Interviewer: The target is a DUF4326 domain-containing protein from Hyphomicrobiales.

Target sequence: MNDAPRPVRLRLSRAKGFNLQECARSVNGLPAVNCARPGPFGNPFVIGEKPAWPFTEFTPKRVETAEEAVALFRRALVKRAATNDASIDAIVSLRGKNLACWCAMGEPCHADVLLELANLPICEEVAP

Starting nanobody, numbered sequentially: EVQLVESGGGLVQAGGSLRLSCVASGIDIGDNLNAWYRQPPGNERDWVATIKEDKTEYADSVKGRFTVSRDNAKNTLYLQMNSLEPEDTATYYCWDYGFMIWGQGTLVTVSS

Computed backbone of the complex, before any changes:
């Protein structure tokens, strides 16, 4: 039986009295990280703008949709994790924490990518 | 290896000025989204300024006093800090949203 609480994606609110850490505690007892800009974990790929940098396999002239913004974010993050230990450390720092953004639940959100990648199980196989 | 290295911190009297530098290696910071953050002693890291291409944004607490800029030929991000106040005392970090990496930080101490 796995008793550890599972980190989840949270939605930020502009409602009076909203407190992200209180919200996170009430949901599953885990701390939360705000992944919206201008915070460091914000998505640099903004709809309607030129992509923040061209290190992906392709670079569109303009980010057109939320799905594309999130897809670019994932590709960039995976490429960096493969080539830079400091980028891995940043992702790992989010492990076991709820991640919040303004995106509606069920809509494309880069925080869902961070949540997935930060909480991947480590799978090691012992060769026979 | 990709690195960001901050420099230019030090001790300065209130009202003074400092210019911080962040030199990138292993990446080209070009048009990337880059930012300065600061961590006051015993506190969390706070956003200071962001630059993308020619567009800049600033935290309200530093607007009008701090200027972020970039020299792509030197692959260097700058933070010009004027009219420094004791509340500006912090370790200053540069951040590259592209690679999601921090520098080691440079300490700024503003004495009254």
């Amino acid at each position: 039986m796995n008793d550890a609480p599972r980190p989840v994606r949270l939605r930020l609110s502009r409602a009076k009295g909203f407190n992200l850490q209180e919200c996170a505690r009430s949901v599953n007892g885990l701390p939360a990280v705000n992944c919206a800009r201008p915070g460091p974990f914000g998505n640099p790929f903004v709809i309607g703008e030129k992509p923040a940098w061209p290190f992906t396999e392709f670079t569109p002239k303009r980010v057109e949709t939320a799905e594309e913004a999130v897809a670019l974010f994932r590709r960039a993050l995976v490429k960096r994790a493969a080539t830079n230990d400091a980028s891995i450390d940043a992702i790992v720092s989010l492990r076991g924490k709820n991640l919040a953004c303004w995106c509606a639940m069920g809509e494309p959100c880069h925080a869902d990518v961070l949540l997935e990648l930060a909480n991947l199980p480590i799978c090691e196989e012992v060769a026979p | 290896e990709v690195q960001l290295v901050e420099s230019g911190g030090g001790l300065v009297q209130a009202g003074g000025s400092l210019r911080l530098s962040c030199v990138a290696s292993g990446i080209d910071i070009g048009d990337n989204l880059n930012a300065w953050y600061r961590q006051p002693p015993g506190n969390e890291r706070d956003w200071v300024a962001t630059i993308k291409e020619d567009k800049t944004e600033y935290a309200d607490s530093v607007k009008g006093r701090f200027t972020v800029s970039r020299d792509n030929a030197k692959n260097t991000l700058y933070l010009q800090m004027n009219s420094l106040e004791p509340e500006d005392t912090a370790t200053y970090y540069c951040w590259d949203y592209g690679f999601m990496i921090w520098g080691q930080g440079t300490l700024v101490t503003v004495s009254s």

Designer: Every structure and outcome here reflects how a computer model sees the interface, and none is a laboratory measurement.

Interviewer: The first round makes D31E and L33F in the binder's CDR1. Which is predicted to bind more tightly, variant or starting design?

Designer: The starting design. Its D31 forms a salt bridge with target K50, and its L33 rests against target P44. The variant cannot be placed reliably. Glutamate keeps the charge, so the bulky phenylalanine may be responsible, but neither mutation is isolated.

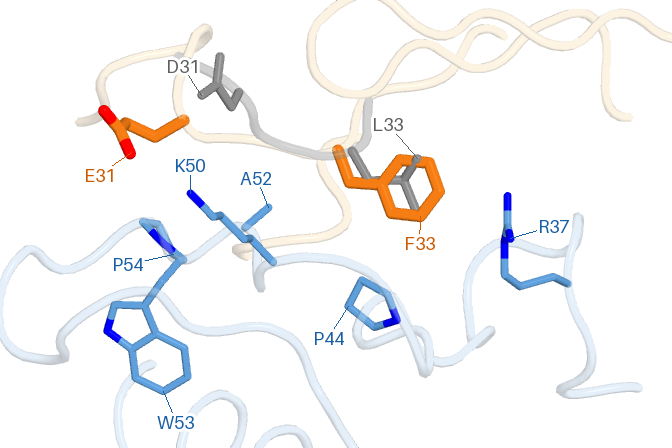
L33F and D31E near target P44, K50 and W53, with old side chains gray, new ones orange and target residues blue. These views use one predicted model apiece and draw its polar contacts as dashes; only those that persist from model to model count as bonds in the text.

Interviewer: Is a variant with Y97L and G98S, in CDR3, predicted to bind more strongly?

Designer: No, far more weakly, with no dependable placement. Binder Y97 hydrogen-bonds to the backbone of target P38 and G39 and lies against G39, P40, G42 and P44. Leucine lacks both its hydroxyl and its flat ring. Serine might also disturb the binder's G98 backbone bond to target R80.

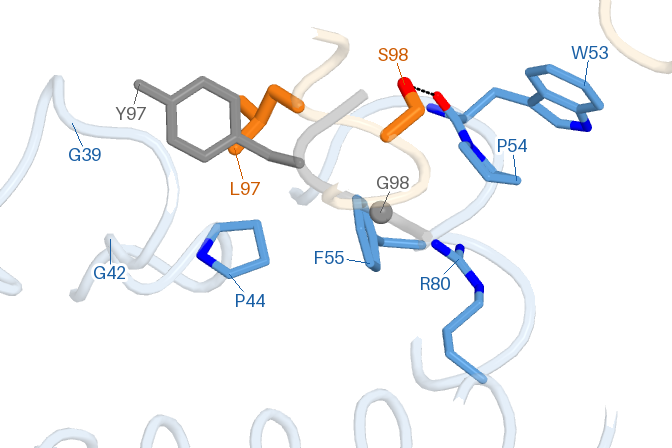
Y97L and G98S with target G39, G42, P44 and R80.

Interviewer: Do E53R in CDR2 and F99W in CDR3 weaken or strengthen predicted binding?

Designer: They weaken it greatly, leaving the pose uncertain. Binder E53 only grazes target K50, while F99 leans on target R80 and bonds through its backbone to S87. Arginine could be repelled by the lysine, or tryptophan could be too large.

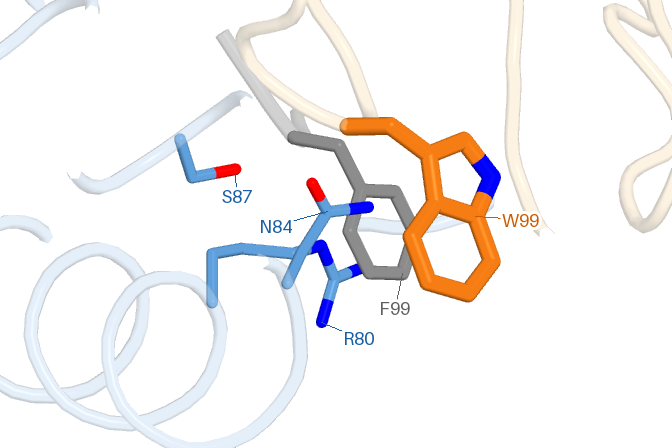
F99W with target R80, N84 and S87.

Interviewer: Compare N32H with L33M, both in CDR1, against the starting design. Which has tighter predicted binding?

Designer: The variant, which becomes the current lead. Binder H32 keeps asparagine's contact with target W53, now offering a ring. M33 holds target P44 and also reaches R37, plausibly because methionine is long and flexible. Binder framework residue Y37 gains contact with target G39, including a hydrogen bond to its backbone.

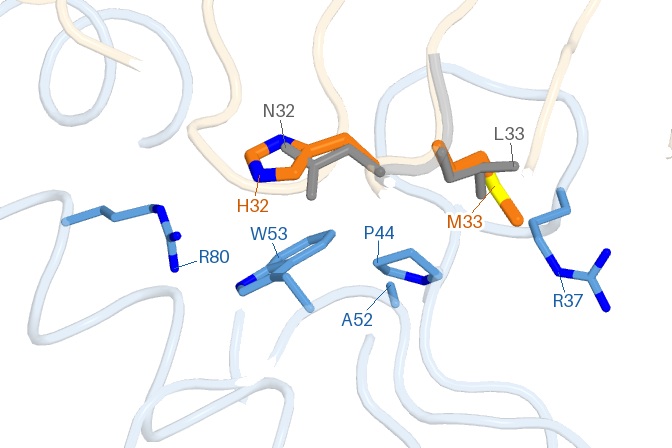
L33M and N32H with target R37, P44 and W53.

Interviewer: Are T50P in CDR2 and F99L expected to strengthen binding?

Designer: No, they appear to weaken it sharply, and no convincing pose emerges. Binder T50 only brushes target P38, but proline removes a backbone hydrogen-bond donor and could distort the strand. Leucine may also cover target R80 less well than F99 does.

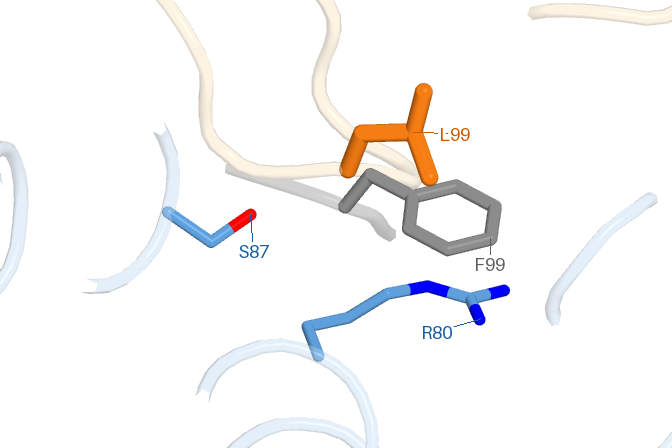
F99L with target R80 and S87.

Interviewer: Which way do D31I and the CDR3 mutation I101V move predicted binding?

Designer: They weaken it. In the current lead, binder D31 contacts target W53 and I101 contacts A86. Their replacements merely skim target A52 and S87, respectively. Binder V2 gains a backbone bond to target N84, but binder Y37 and Y97 lose their bonds to target G39, and Y97 leaves G42. That loosening may explain the decline.

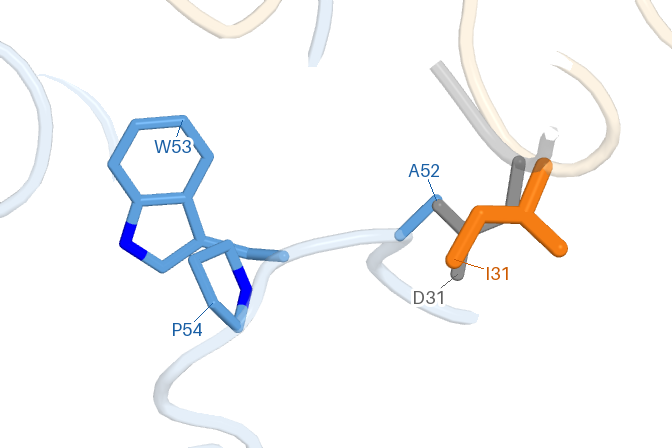
D31I with target A52, W53 and P54.

Interviewer: Next come D31N, E53Q and, in CDR3, M100V. Does the prediction favor variant or current lead?

Designer: The current lead, by a wide margin, and the variant's placement is unresolved. Binder D31, beside target W53, and E53, near K50, both lose their charge. Binder M100 nestles against target F41 and L77, a hydrophobic patch that short valine may not reach.

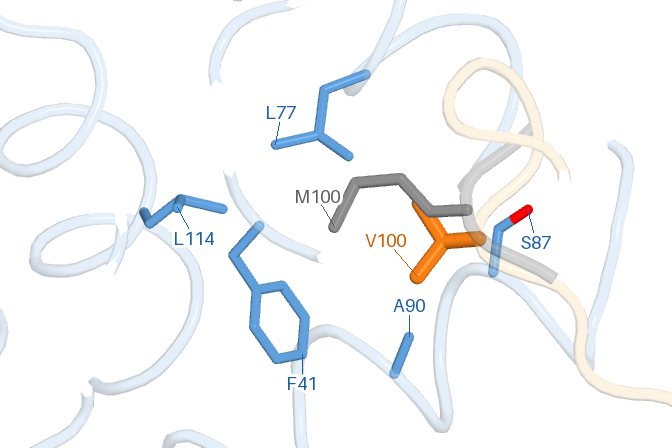
M100V, laid onto the earlier design's pose, with target F41, L77 and A90.

Interviewer: Is D31S with the CDR3 mutation W95R predicted to bind more strongly?

Designer: No, it appears comparable, so the current lead stays. Binder W95 lies against target P40 and hydrogen-bonds to its backbone, whereas R95 forms a salt bridge with target E49. Binder S31 gives up target W53 and finds no steady partner. The whole pose differs, so this doesn't show that arginine can do tryptophan's job.

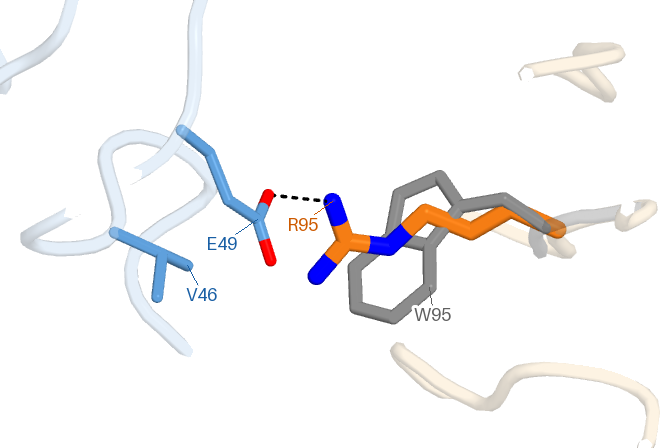
W95R, with the old binder laid onto the new pose, beside target V46 and E49.

Interviewer: Do M33L, F99L and I101V together weaken or strengthen modelled binding?

Designer: They weaken it severely. Binder L33 loses target R37 and hardly meets P44. L99 keeps the backbone bond to target S87 but loses R80, while V101 still touches A86. Binder K52 also loses its bond to the backbone of target K50, and binder Y97 leaves target P44. The smaller side chains seem to leave the interface underfilled.

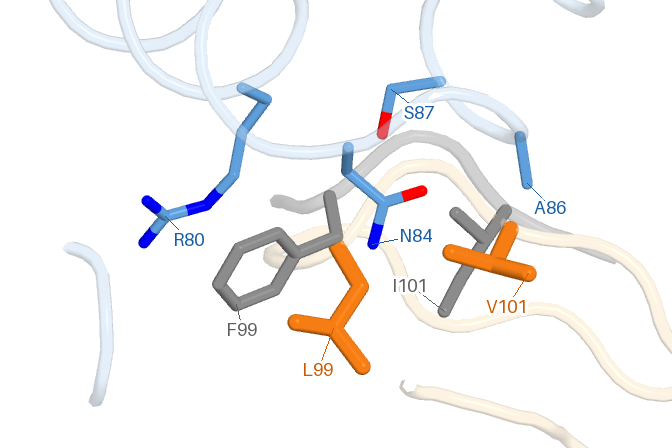
F99L and I101V with target R80, A86 and S87.

Interviewer: Set G98F with F99M against the current lead. Which is expected to bind more tightly?

Designer: The variant, and both mutations carry forward. Binder G98 scarcely reaches target W53 and R80, whereas F98 contacts P44, F45 and A52 and makes a backbone bond to R80. Binder M99 keeps target R80 and S87 and adds W53 and N84. Filling the space beside glycine plausibly outweighs binder Y97 losing its bond to target G39.

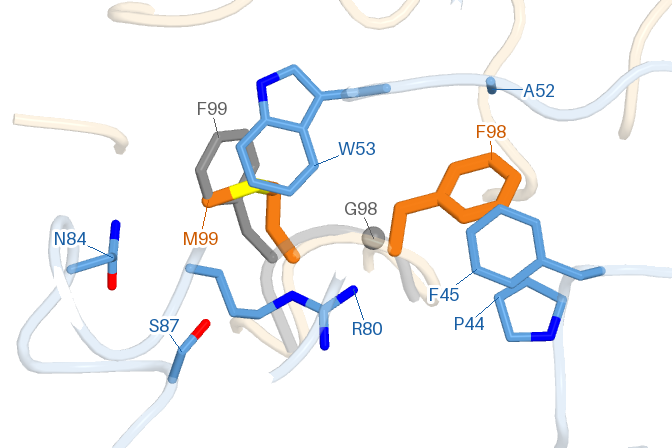
F99M and G98F with target P44, F45, A52, W53 and R80.

Interviewer: Do D31W and M33I give stronger predicted binding?

Designer: No, much weaker, with no trustworthy pose. Binder D31 now sits against target A52, and M33 spans R37 and P44. Tryptophan may crowd the loop, and branched isoleucine lacks methionine's reach.

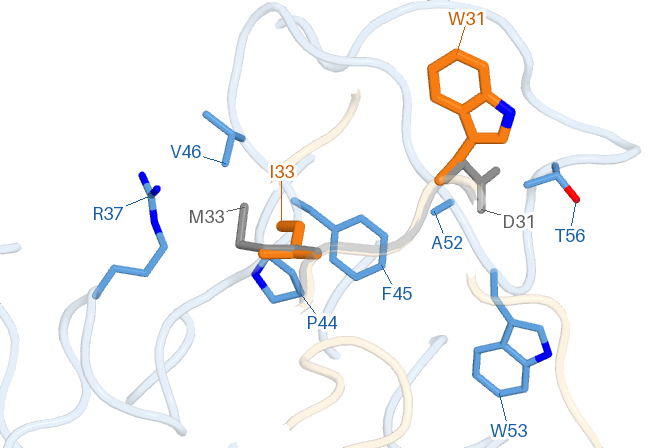
D31W and M33I, laid onto the earlier design's pose, with target R37, P44 and A52.

Interviewer: Do M99I and I101N help or hurt predicted binding?

Designer: They hurt it. Binder I99 retains the backbone bond to target S87 but loses methionine's contacts with W53, R80 and N84. N101 still touches target A86, and binder Y97 regains G39. The lost packing at binder position 99 seems the likelier cause.

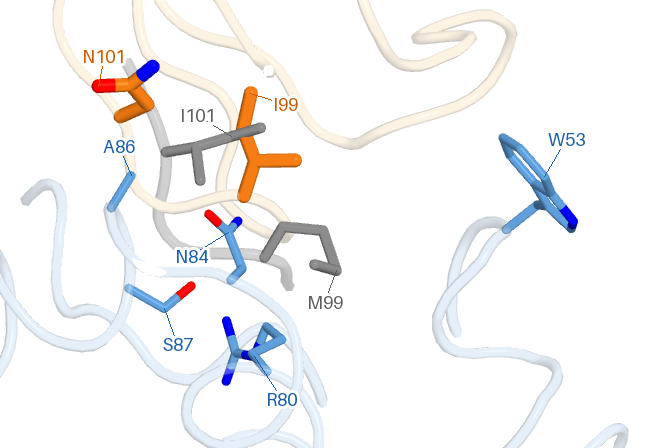
M99I and I101N with target W53, R80, N84 and A86.

Interviewer: Between D31S with Y97W and the current lead, which binds more tightly in the model?

Designer: The current lead, by far, as the variant finds no reliable position. Serine may give up binder D31's contact with target A52. Binder Y97 bonds to the backbone of target P38 and fits against P40, G42 and P44. Tryptophan is aromatic too, but larger and without the hydroxyl.

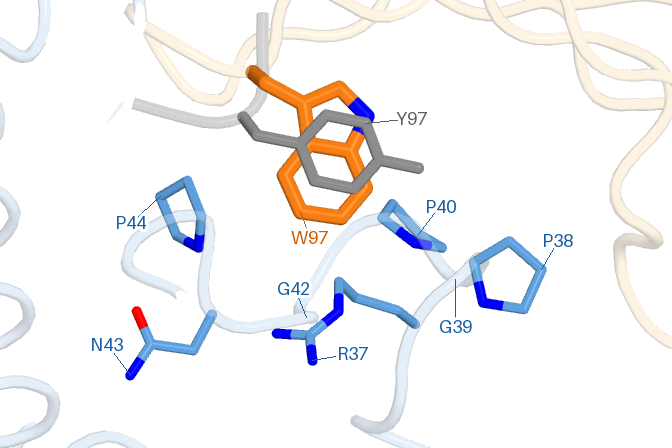
Y97W with target P38, P40, G42 and P44.

Interviewer: Is I27H in CDR1, together with Y97R, predicted to bind more strongly?

Designer: No, far more weakly. Binder H27 loses isoleucine's faint contact with target W53. R97 abandons the target's P38 to P44 loop for F55, and the pose shifts. Binder H32 picks up target P54 and binder F98 trades target F45 for F55, while binder M33 loses target P44. This suggests the tyrosine anchors the arrangement.

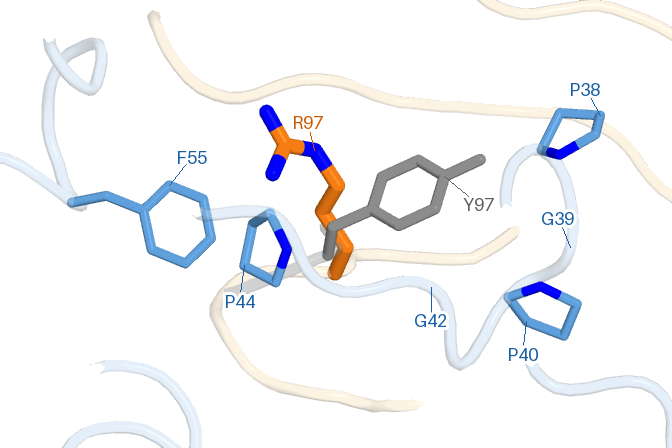
Y97R with target P38, P40, P44 and F55.

Interviewer: Do D31E and the CDR2 mutations E53Y and D54E weaken or strengthen predicted binding?

Designer: They strengthen it, and all three join the current lead. Binder E31 trades target A52 for T56 and a backbone-to-backbone bond with W53. Binder Y53 lies along target K50, P51 and A52 and bonds to P51's backbone, where glutamate hardly engaged. Binder position 54 has no steady contact either way.

Elsewhere, binder K52 gains packing with target E49 and A52, and binder V2 with target D85. Binder F98, M99 and M100 lose contacts with target F45, R80 and L77, respectively. A firmer grip on the target's E49 to T56 loop probably outweighs that.

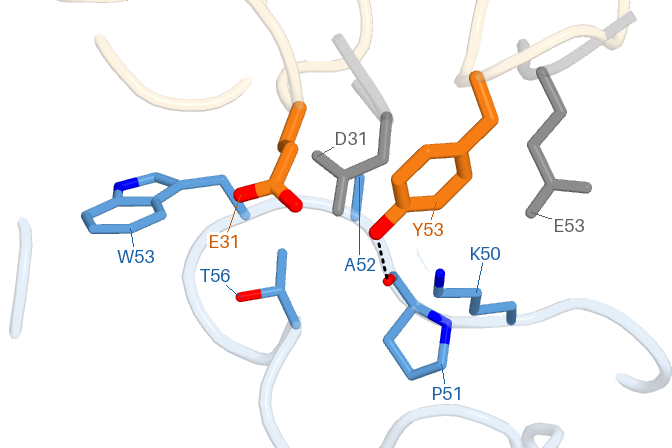
E53Y and D31E with target K50, P51, A52, W53 and T56.

Interviewer: Compare Y53E plus Y97N with the current lead. Which has tighter predicted binding?

Designer: The current lead, by a large margin, and the variant's pose is undetermined. Binder Y53 covers target K50 to A52, while binder Y97 bonds to target P38 and G39 and rests on P40 and P44. The replacements can hydrogen-bond, but neither offers a ring to lay against prolines.

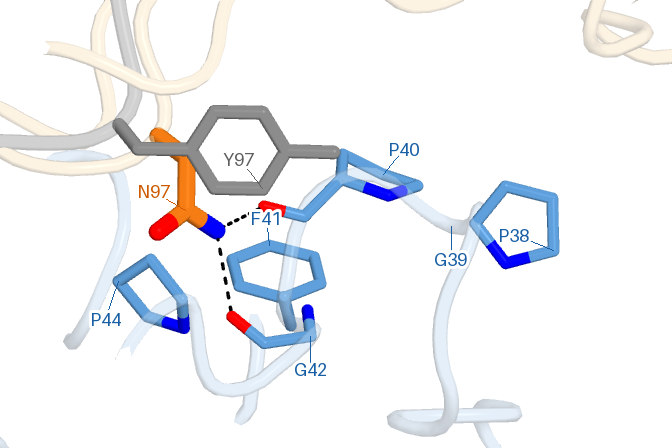
Y97N with target P38, G39, P40 and P44.

Interviewer: Which design is best overall?

Designer: The one carrying D31E, N32H, L33M, E53Y, D54E, G98F and F99M. It is predicted to bind far better than the start, with a confidently modelled interface.

Final sequence: EVQLVESGGGLVQAGGSLRLSCVASGIDIGEHMNAWYRQPPGNERDWVATIKYEKTEYADSVKGRFTVSRDNAKNTLYLQMNSLEPEDTATYYCWDYFMMIWGQGTLVTVSS

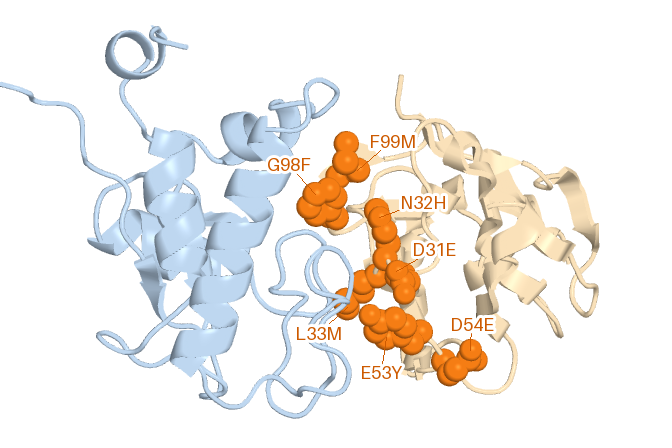
The final complex, target pale blue and binder pale orange, with side chains that differ from the start as orange spheres.

Interviewer: What does this target want from a binder?

Designer: The predictions favor aromatic side chains against its proline-rich loops, especially those that can also hydrogen-bond to the backbone. Binder Y37, W47, W95, Y97 and W102 cover target P38 to P40, with flexible binder M33 beside target P44.

Along the target's E49 to T56 loop, they favor binder E31 for its backbone bond, rings at binder H32 and Y53, and binder K52 and K55 for salt bridges to target E49. Near target R80, they favor aromatic F98 and long, flexible M99 on the binder, with M100 reaching target F41 and I91.

They argue against replacing binder Y97, since every variant that does so fares far worse, and against branched aliphatic residues in place of the binder's methionines at 33, 99 and 100. Because mutations always come in groups here, each single-residue preference remains an inference.